Mutating an antibody Fv against a Clostridium protein

The target is a cobalamin adenosyltransferase-like domain-containing protein from Clostridium.

Target sequence: MKKNIDLISYPFLNEDFGPVDHEVLTDYLSSILGRIYSLNTPLKEETFWLMDKVLHLNGSIRGKLAIFDSDIKYGLNLISKLKSYNKDRISGFVYPIGHPIACEYHVARGIAKRVCRNLYLLKKSGTKVPEILLDFSNLITNLLFLFSLEVNRLNNIQEKIFISKSY

Starting Fv, numbered sequentially along each chain: VH: QVQLVQSGAEVKKPGASVKVSCKASGYTFTNRYMNWVRQAPRQGLEWMGMIHHDSGYTEYAQKFKDRVTMTRDTSTSTVYMELSSLRSEDTAVYYCARSLGYGIIPTGLGYWGQGTLVTVSS VL: DIVMTQTPLSLSVTPGQPASISCRSSESLLLPGGTSDLYWYLHKPGQPPQLLIYLASNRASGVPDRFSGSGSGTDFTLKISRVEAEDVGVYYCMQDKSPPFTFGGGTKVEIK

Every structure and binding effect described here is computed rather than measured.

The first step is light-chain G33D, in CDR-L1, where the glycine makes no consistent contact with the target. Predicted affinity rises sharply, and this variant becomes the template, the design on which further mutations are made. The aspartate lies against target Asn77 and hydrogen bonds to it, with the backbone also taking part. Elsewhere, heavy-chain Asp54 gains a salt bridge to target Lys44, and heavy-chain Ile104 a backbone hydrogen bond to target Lys81. A carboxylate suits the asparagine amide, and replacing a flexible glycine may also steady the loop.

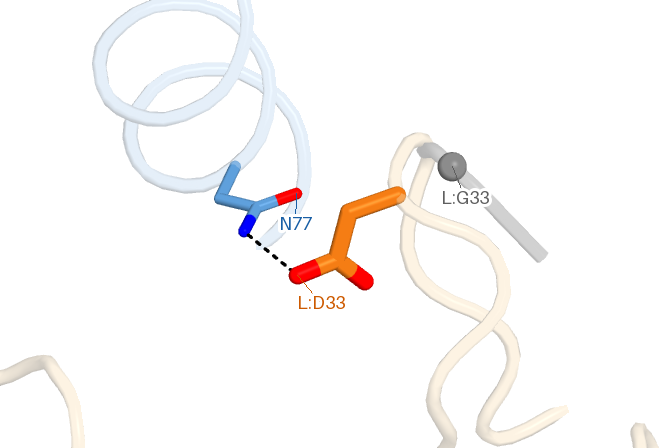
Light-chain G33D beside target Asn77, with the old residue in gray, the new one in orange and the target in blue. These views use one predicted model apiece and draw its polar contacts as dashes; some don't hold up in repeat predictions, and the text doesn't count them.

Heavy-chain G103Y replaces a CDR-H3 glycine that only grazes target Glu45 and Glu46. Predicted affinity is about the same, so the template keeps glycine. The tyrosine reaches target Leu43, Tyr85 and Leu154 and hydrogen bonds to target Glu150 and Arg153. These contacts bring no clear benefit, perhaps because fitting the ring and stripping water from charged groups cost as much as they return.

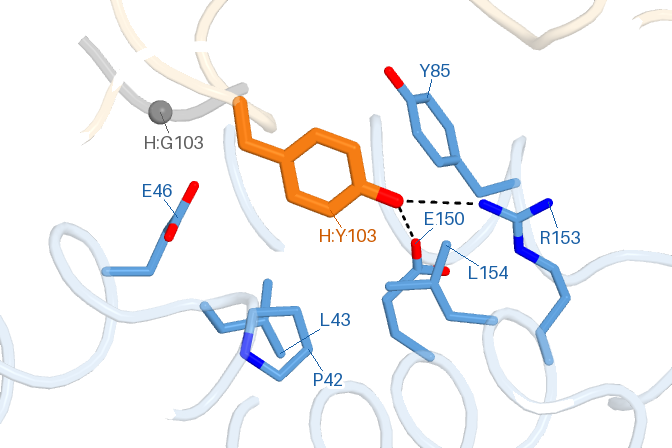
Heavy-chain G103Y among target Leu43, Tyr85, Glu150, Arg153 and Leu154.

In CDR-L3, light-chain P99I changes a proline that rests against target Tyr85. The result is a large fall in predicted affinity. Isoleucine still meets the tyrosine, but heavy-chain Ile104 loses its contact with target Leu78 and its backbone hydrogen bond to target Lys81. Proline restricts the backbone, and it may hold CDR-L3 in a shape that supports the neighboring heavy-chain loops.

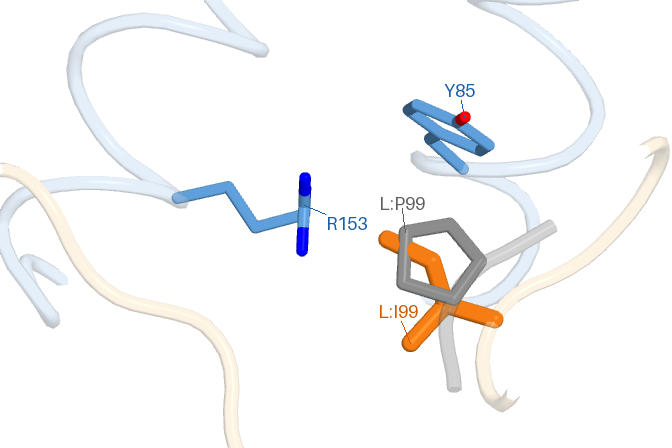
Light-chain P99I with target Tyr85 and Arg153.

The next step, light-chain P99M, offers target Tyr85 a flexible side chain in place of the same proline. Predicted affinity falls far below the template's. Methionine keeps the tyrosine contact, yet heavy-chain Asp54 loses its salt bridge to target Lys44, and heavy-chain Tyr57 parts from target Pro42 and Asn155. A hydrophobic contact here is apparently not enough to preserve the wider interface.

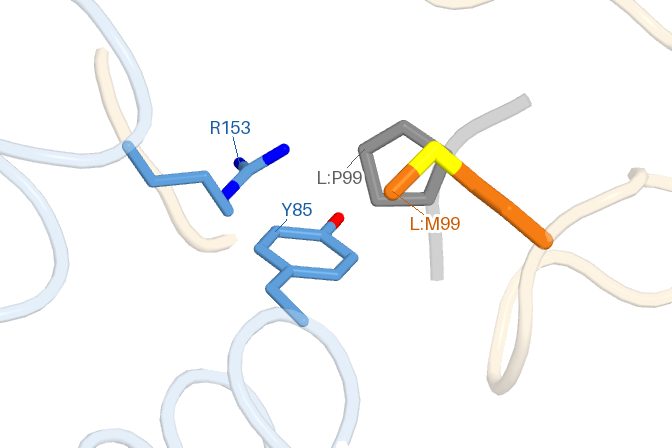
Light-chain P99M with target Tyr85 and Arg153.

Light-chain P99W exchanges the proline beside target Tyr85 for a large aromatic residue. Again predicted affinity falls steeply, and proline stays. Tryptophan touches the tyrosine, but heavy-chain CDR-H2 rearranges its contacts, losing those to target Pro42, Lys44 and Asn155 and making new ones to target Leu154. Since branched, flexible and aromatic replacements all fare poorly, the likely requirement is proline's compact shape or constrained backbone.

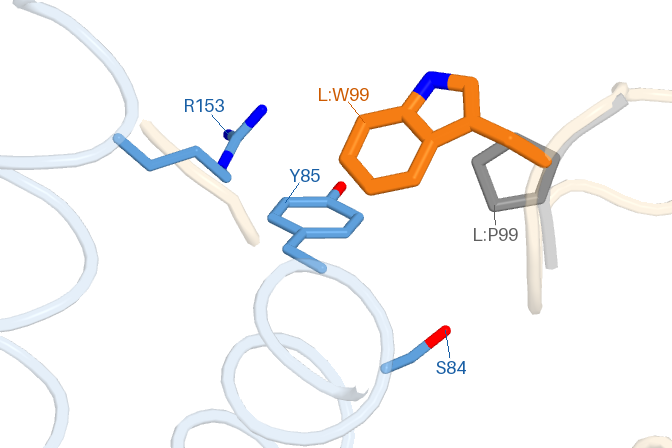
Light-chain P99W near target Ser84, Tyr85 and Arg153, with the old binder superimposed on the new pose.

Heavy-chain I105L alters a CDR-H3 isoleucine lying against target Tyr74, Asn77, Leu78 and Lys81. Predicted affinity rises, and the mutation joins the template. Leucine retains the contacts with target Tyr74, Asn77 and Leu78, while hydrogen bonds appear between heavy-chain Ser55 and target Asn40 and between light-chain Lys97 and target Ser80. The two isomers have similar bulk, so moving the branch away from the backbone probably lets the Fv settle better against this helical surface.

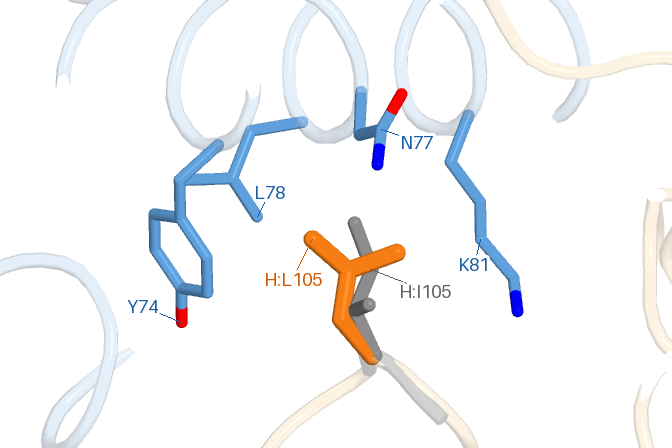
Heavy-chain I105L with target Tyr74, Asn77, Leu78 and Lys81.

Light-chain L31I makes the opposite exchange at a CDR-L1 leucine that touches target Asn77. Here predicted affinity falls, and the mutation is dropped. Isoleucine keeps the local contact, but heavy-chain Leu105 loses target Tyr74 and heavy-chain Ser55 loses its bond to target Asn40. A branch next to the backbone may crowd the loop and shift how the Fv sits.

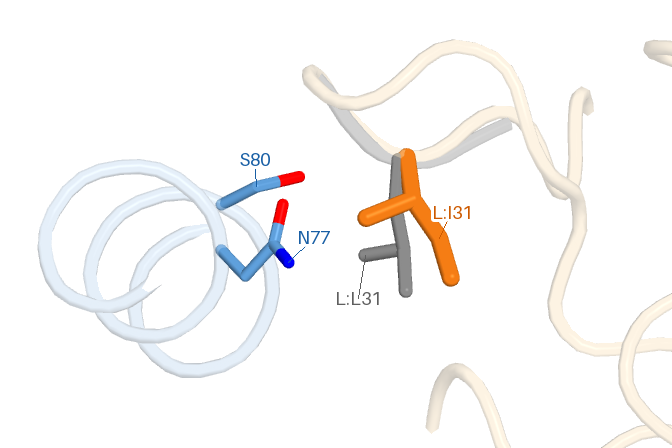
Light-chain L31I with target Asn77 and Ser80.

Light-chain L31Y puts an aromatic ring in place of that leucine beside target Asn77. Predicted affinity holds level, and leucine remains. The tyrosine spreads across target Asn77, Ser80 and Lys81, and heavy-chain Thr107 gains a hydrogen bond to that lysine. Like leucine, tyrosine is unbranched at its beta carbon, which suggests that this position tolerates bulk more readily than early branching.

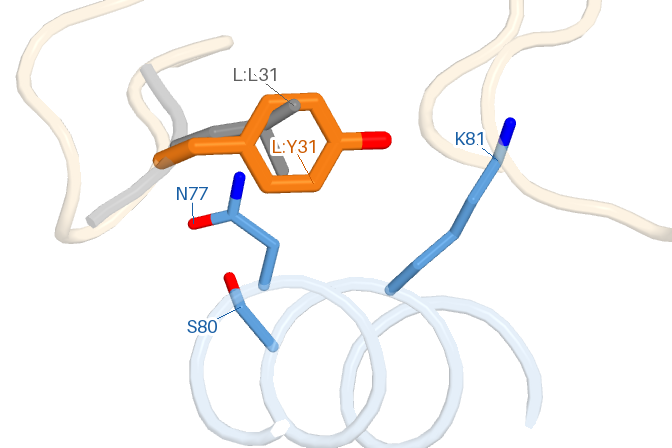
Light-chain L31Y with target Asn77, Ser80 and Lys81.

The following step, light-chain S98A, removes the hydroxyl from a CDR-L3 serine in contact with target Ser84. There is no appreciable change in predicted affinity, and the template stands. Alanine makes the same contact, so the hydroxyl seems to contribute little.

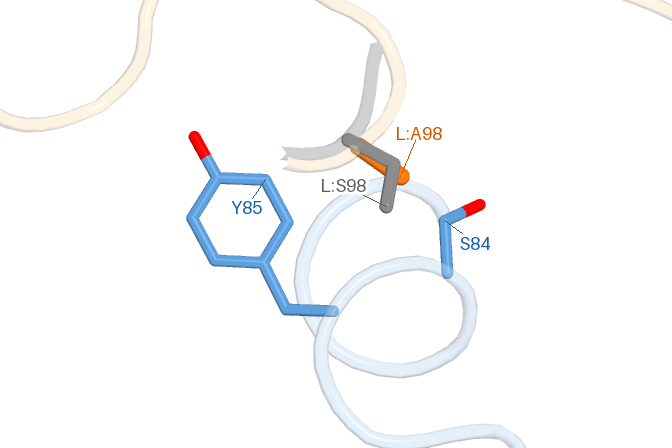
Light-chain S98A with target Ser84 and Tyr85.

Heavy-chain Y33K places a positive charge in CDR-H1, where the tyrosine only brushes target Pro42. Predicted affinity hardly moves, and the mutation is not kept. The lysine finds no lasting partner on the target, while heavy-chain His52 comes into contact with that proline. The position appears peripheral, with little to lose and no salt bridge gained.

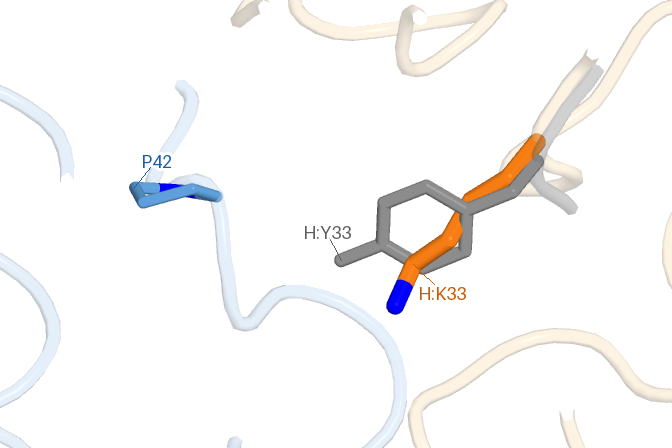
Heavy-chain Y33K with target Pro42.

Light-chain D96Y replaces a CDR-L3 aspartate that holds target Lys81 through a salt bridge and a backbone hydrogen bond. Predicted affinity falls sharply, so aspartate is retained. With tyrosine the backbone bond survives, but the salt bridge is gone, as are the Fv's hydrogen bonds to target Asn40 and Ser80. The lost charge is the likeliest cause, since a neutral ring cannot balance the lysine as a carboxylate does, although added bulk may contribute.

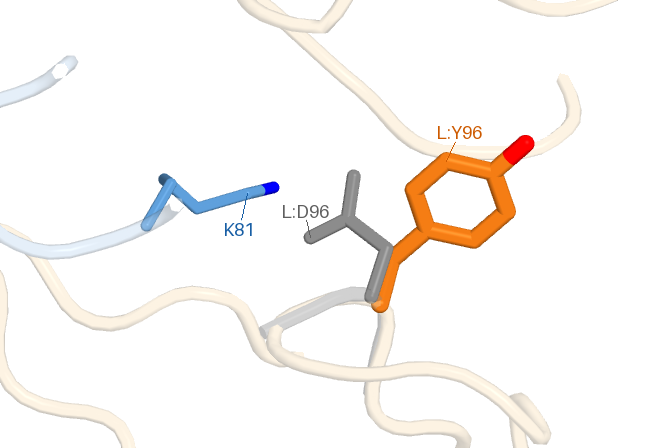
Light-chain D96Y with target Lys81.

Heavy-chain G103Y now returns on the template containing heavy-chain Leu105, where the glycine still lies just within reach of target Glu45 and Glu46. Predicted affinity is once more essentially unchanged, and glycine stays. The ring again meets target Leu43, Tyr85 and Leu154, with hydrogen bonds to target Glu150 and Arg153 and a backbone bond to target Glu46. On both templates, then, a fuller set of contacts does not translate into stronger predicted binding.

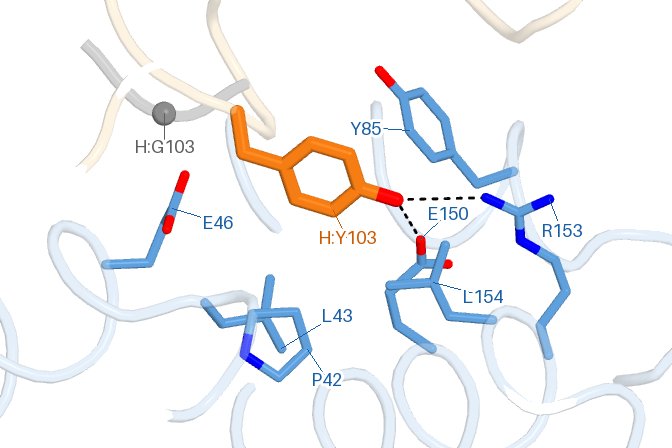
Heavy-chain G103Y among target Leu43, Glu46, Tyr85, Glu150, Arg153 and Leu154.

Light-chain S98L enlarges the serine that sits against target Ser84. A steep fall in predicted affinity follows, and the template keeps serine. Leucine touches both Ser84 and Tyr85 of the target, but the hydrogen bonds from light-chain Lys97 to target Ser80 and from heavy-chain Ser55 to target Asn40 disappear. Given that alanine is tolerated, size is the probable limit: a larger side chain may wedge the surfaces out of register.

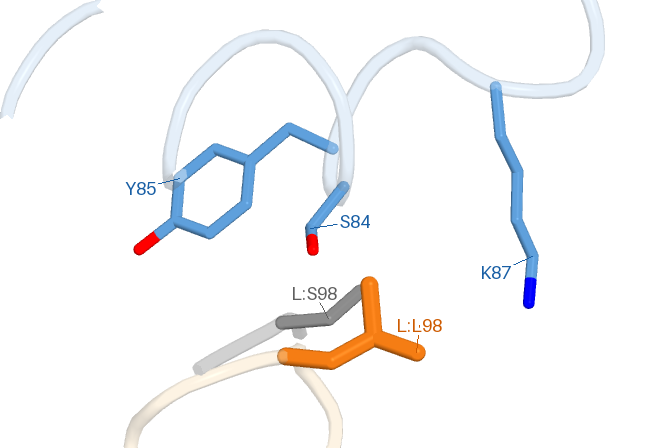
Light-chain S98L with target Ser84, Tyr85 and Lys87.

In CDR-L1, light-chain L30H changes a leucine that has only a glancing contact with target Ser80. Predicted affinity stays about where it was, leaving the template unaltered. Histidine is just as loosely engaged, and light-chain Ser98 loses its contact with target Ser84. Neither side chain seems close enough to the target for its polarity to matter much.

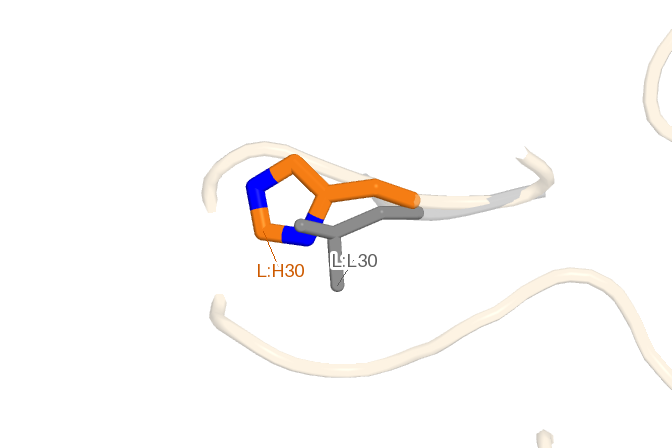
Light-chain L30H, with no target residue near enough to be drawn.

Heavy-chain P106Y replaces a CDR-H3 proline that scarcely reaches target Lys81. Predicted affinity rises, and the variant becomes the template. The tyrosine only skims target Tyr74, and no contacts are gained or lost elsewhere, so the contacts do not explain the result. An effect on the loop's shape or internal packing is possible.

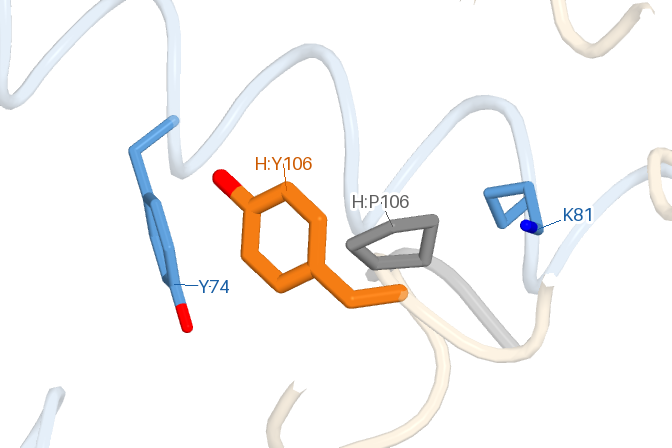
Heavy-chain P106Y with target Tyr74 and Lys81.

Heavy-chain Y102E substitutes an acid for the CDR-H3 tyrosine lying against target Glu45. Predicted affinity shows little change, and tyrosine is kept. The new glutamate makes only marginal contact with target Glu45, as might be expected of like charges. That target residue gains a hydrogen bond with heavy-chain His52, loses one with heavy-chain Asn31 and comes close to the negative heavy-chain Asp54. The gains and losses may roughly cancel.

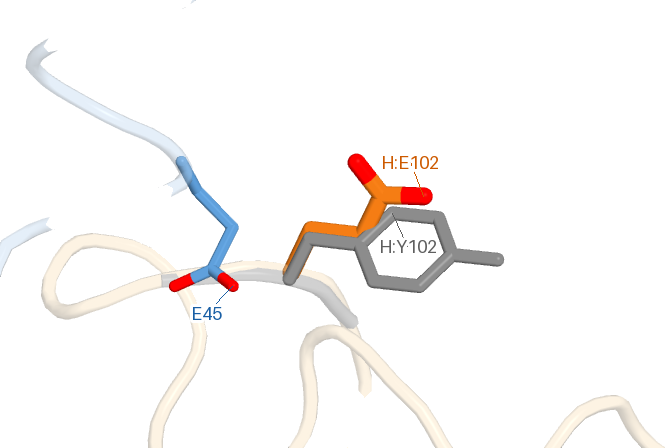
Heavy-chain Y102E with target Glu45.

The best design of the series combines light-chain G33D with heavy-chain I105L+P106Y. Its predicted affinity is far above that of the starting Fv, and its interface is modelled with confidence.

Final Fv: VH: QVQLVQSGAEVKKPGASVKVSCKASGYTFTNRYMNWVRQAPRQGLEWMGMIHHDSGYTEYAQKFKDRVTMTRDTSTSTVYMELSSLRSEDTAVYYCARSLGYGILYTGLGYWGQGTLVTVSS VL: DIVMTQTPLSLSVTPGQPASISCRSSESLLLPDGTSDLYWYLHKPGQPPQLLIYLASNRASGVPDRFSGSGSGTDFTLKISRVEAEDVGVYYCMQDKSPPFTFGGGTKVEIK

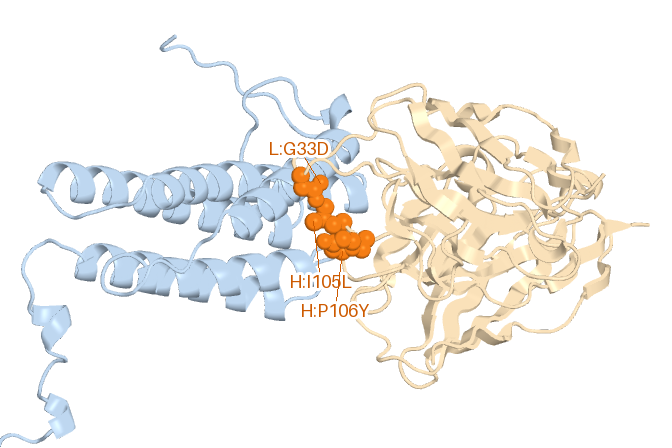
The whole final complex, with the target in pale blue, the binder in pale orange and the side chains that differ from the start as orange spheres.

The predictions favor a binder that covers the target's helical surface from Tyr74 to Lys87 with both hydrophobic and acidic residues. Heavy-chain Ile104 sits among target Leu43, Leu78 and Leu82, and leucine is preferred to isoleucine at heavy-chain position 105, against target Tyr74 and Leu78. Aspartate is favored at light-chain position 33, for hydrogen bonding to target Asn77, and at light-chain position 96, where it joins light-chain Asp37 in pairing with target Lys81. Around this center, heavy-chain Asp54 and Glu59 and light-chain Glu27 form salt bridges to target Lys44, Arg153 and Lys87, respectively, although no mutation tests them.

Loop shape appears to matter as well. The predictions favor proline at light-chain position 99, a small residue at light-chain position 98, leucine or tyrosine over isoleucine at light-chain position 31, and tyrosine over proline at heavy-chain position 106. The changes to avoid are replacing the light-chain proline beside target Tyr85, adding bulk against target Ser84, and trading the charge of light-chain Asp96 for an aromatic ring. Extra contacts alone, such as those made by tyrosine at heavy-chain position 103, are no assurance of higher predicted affinity.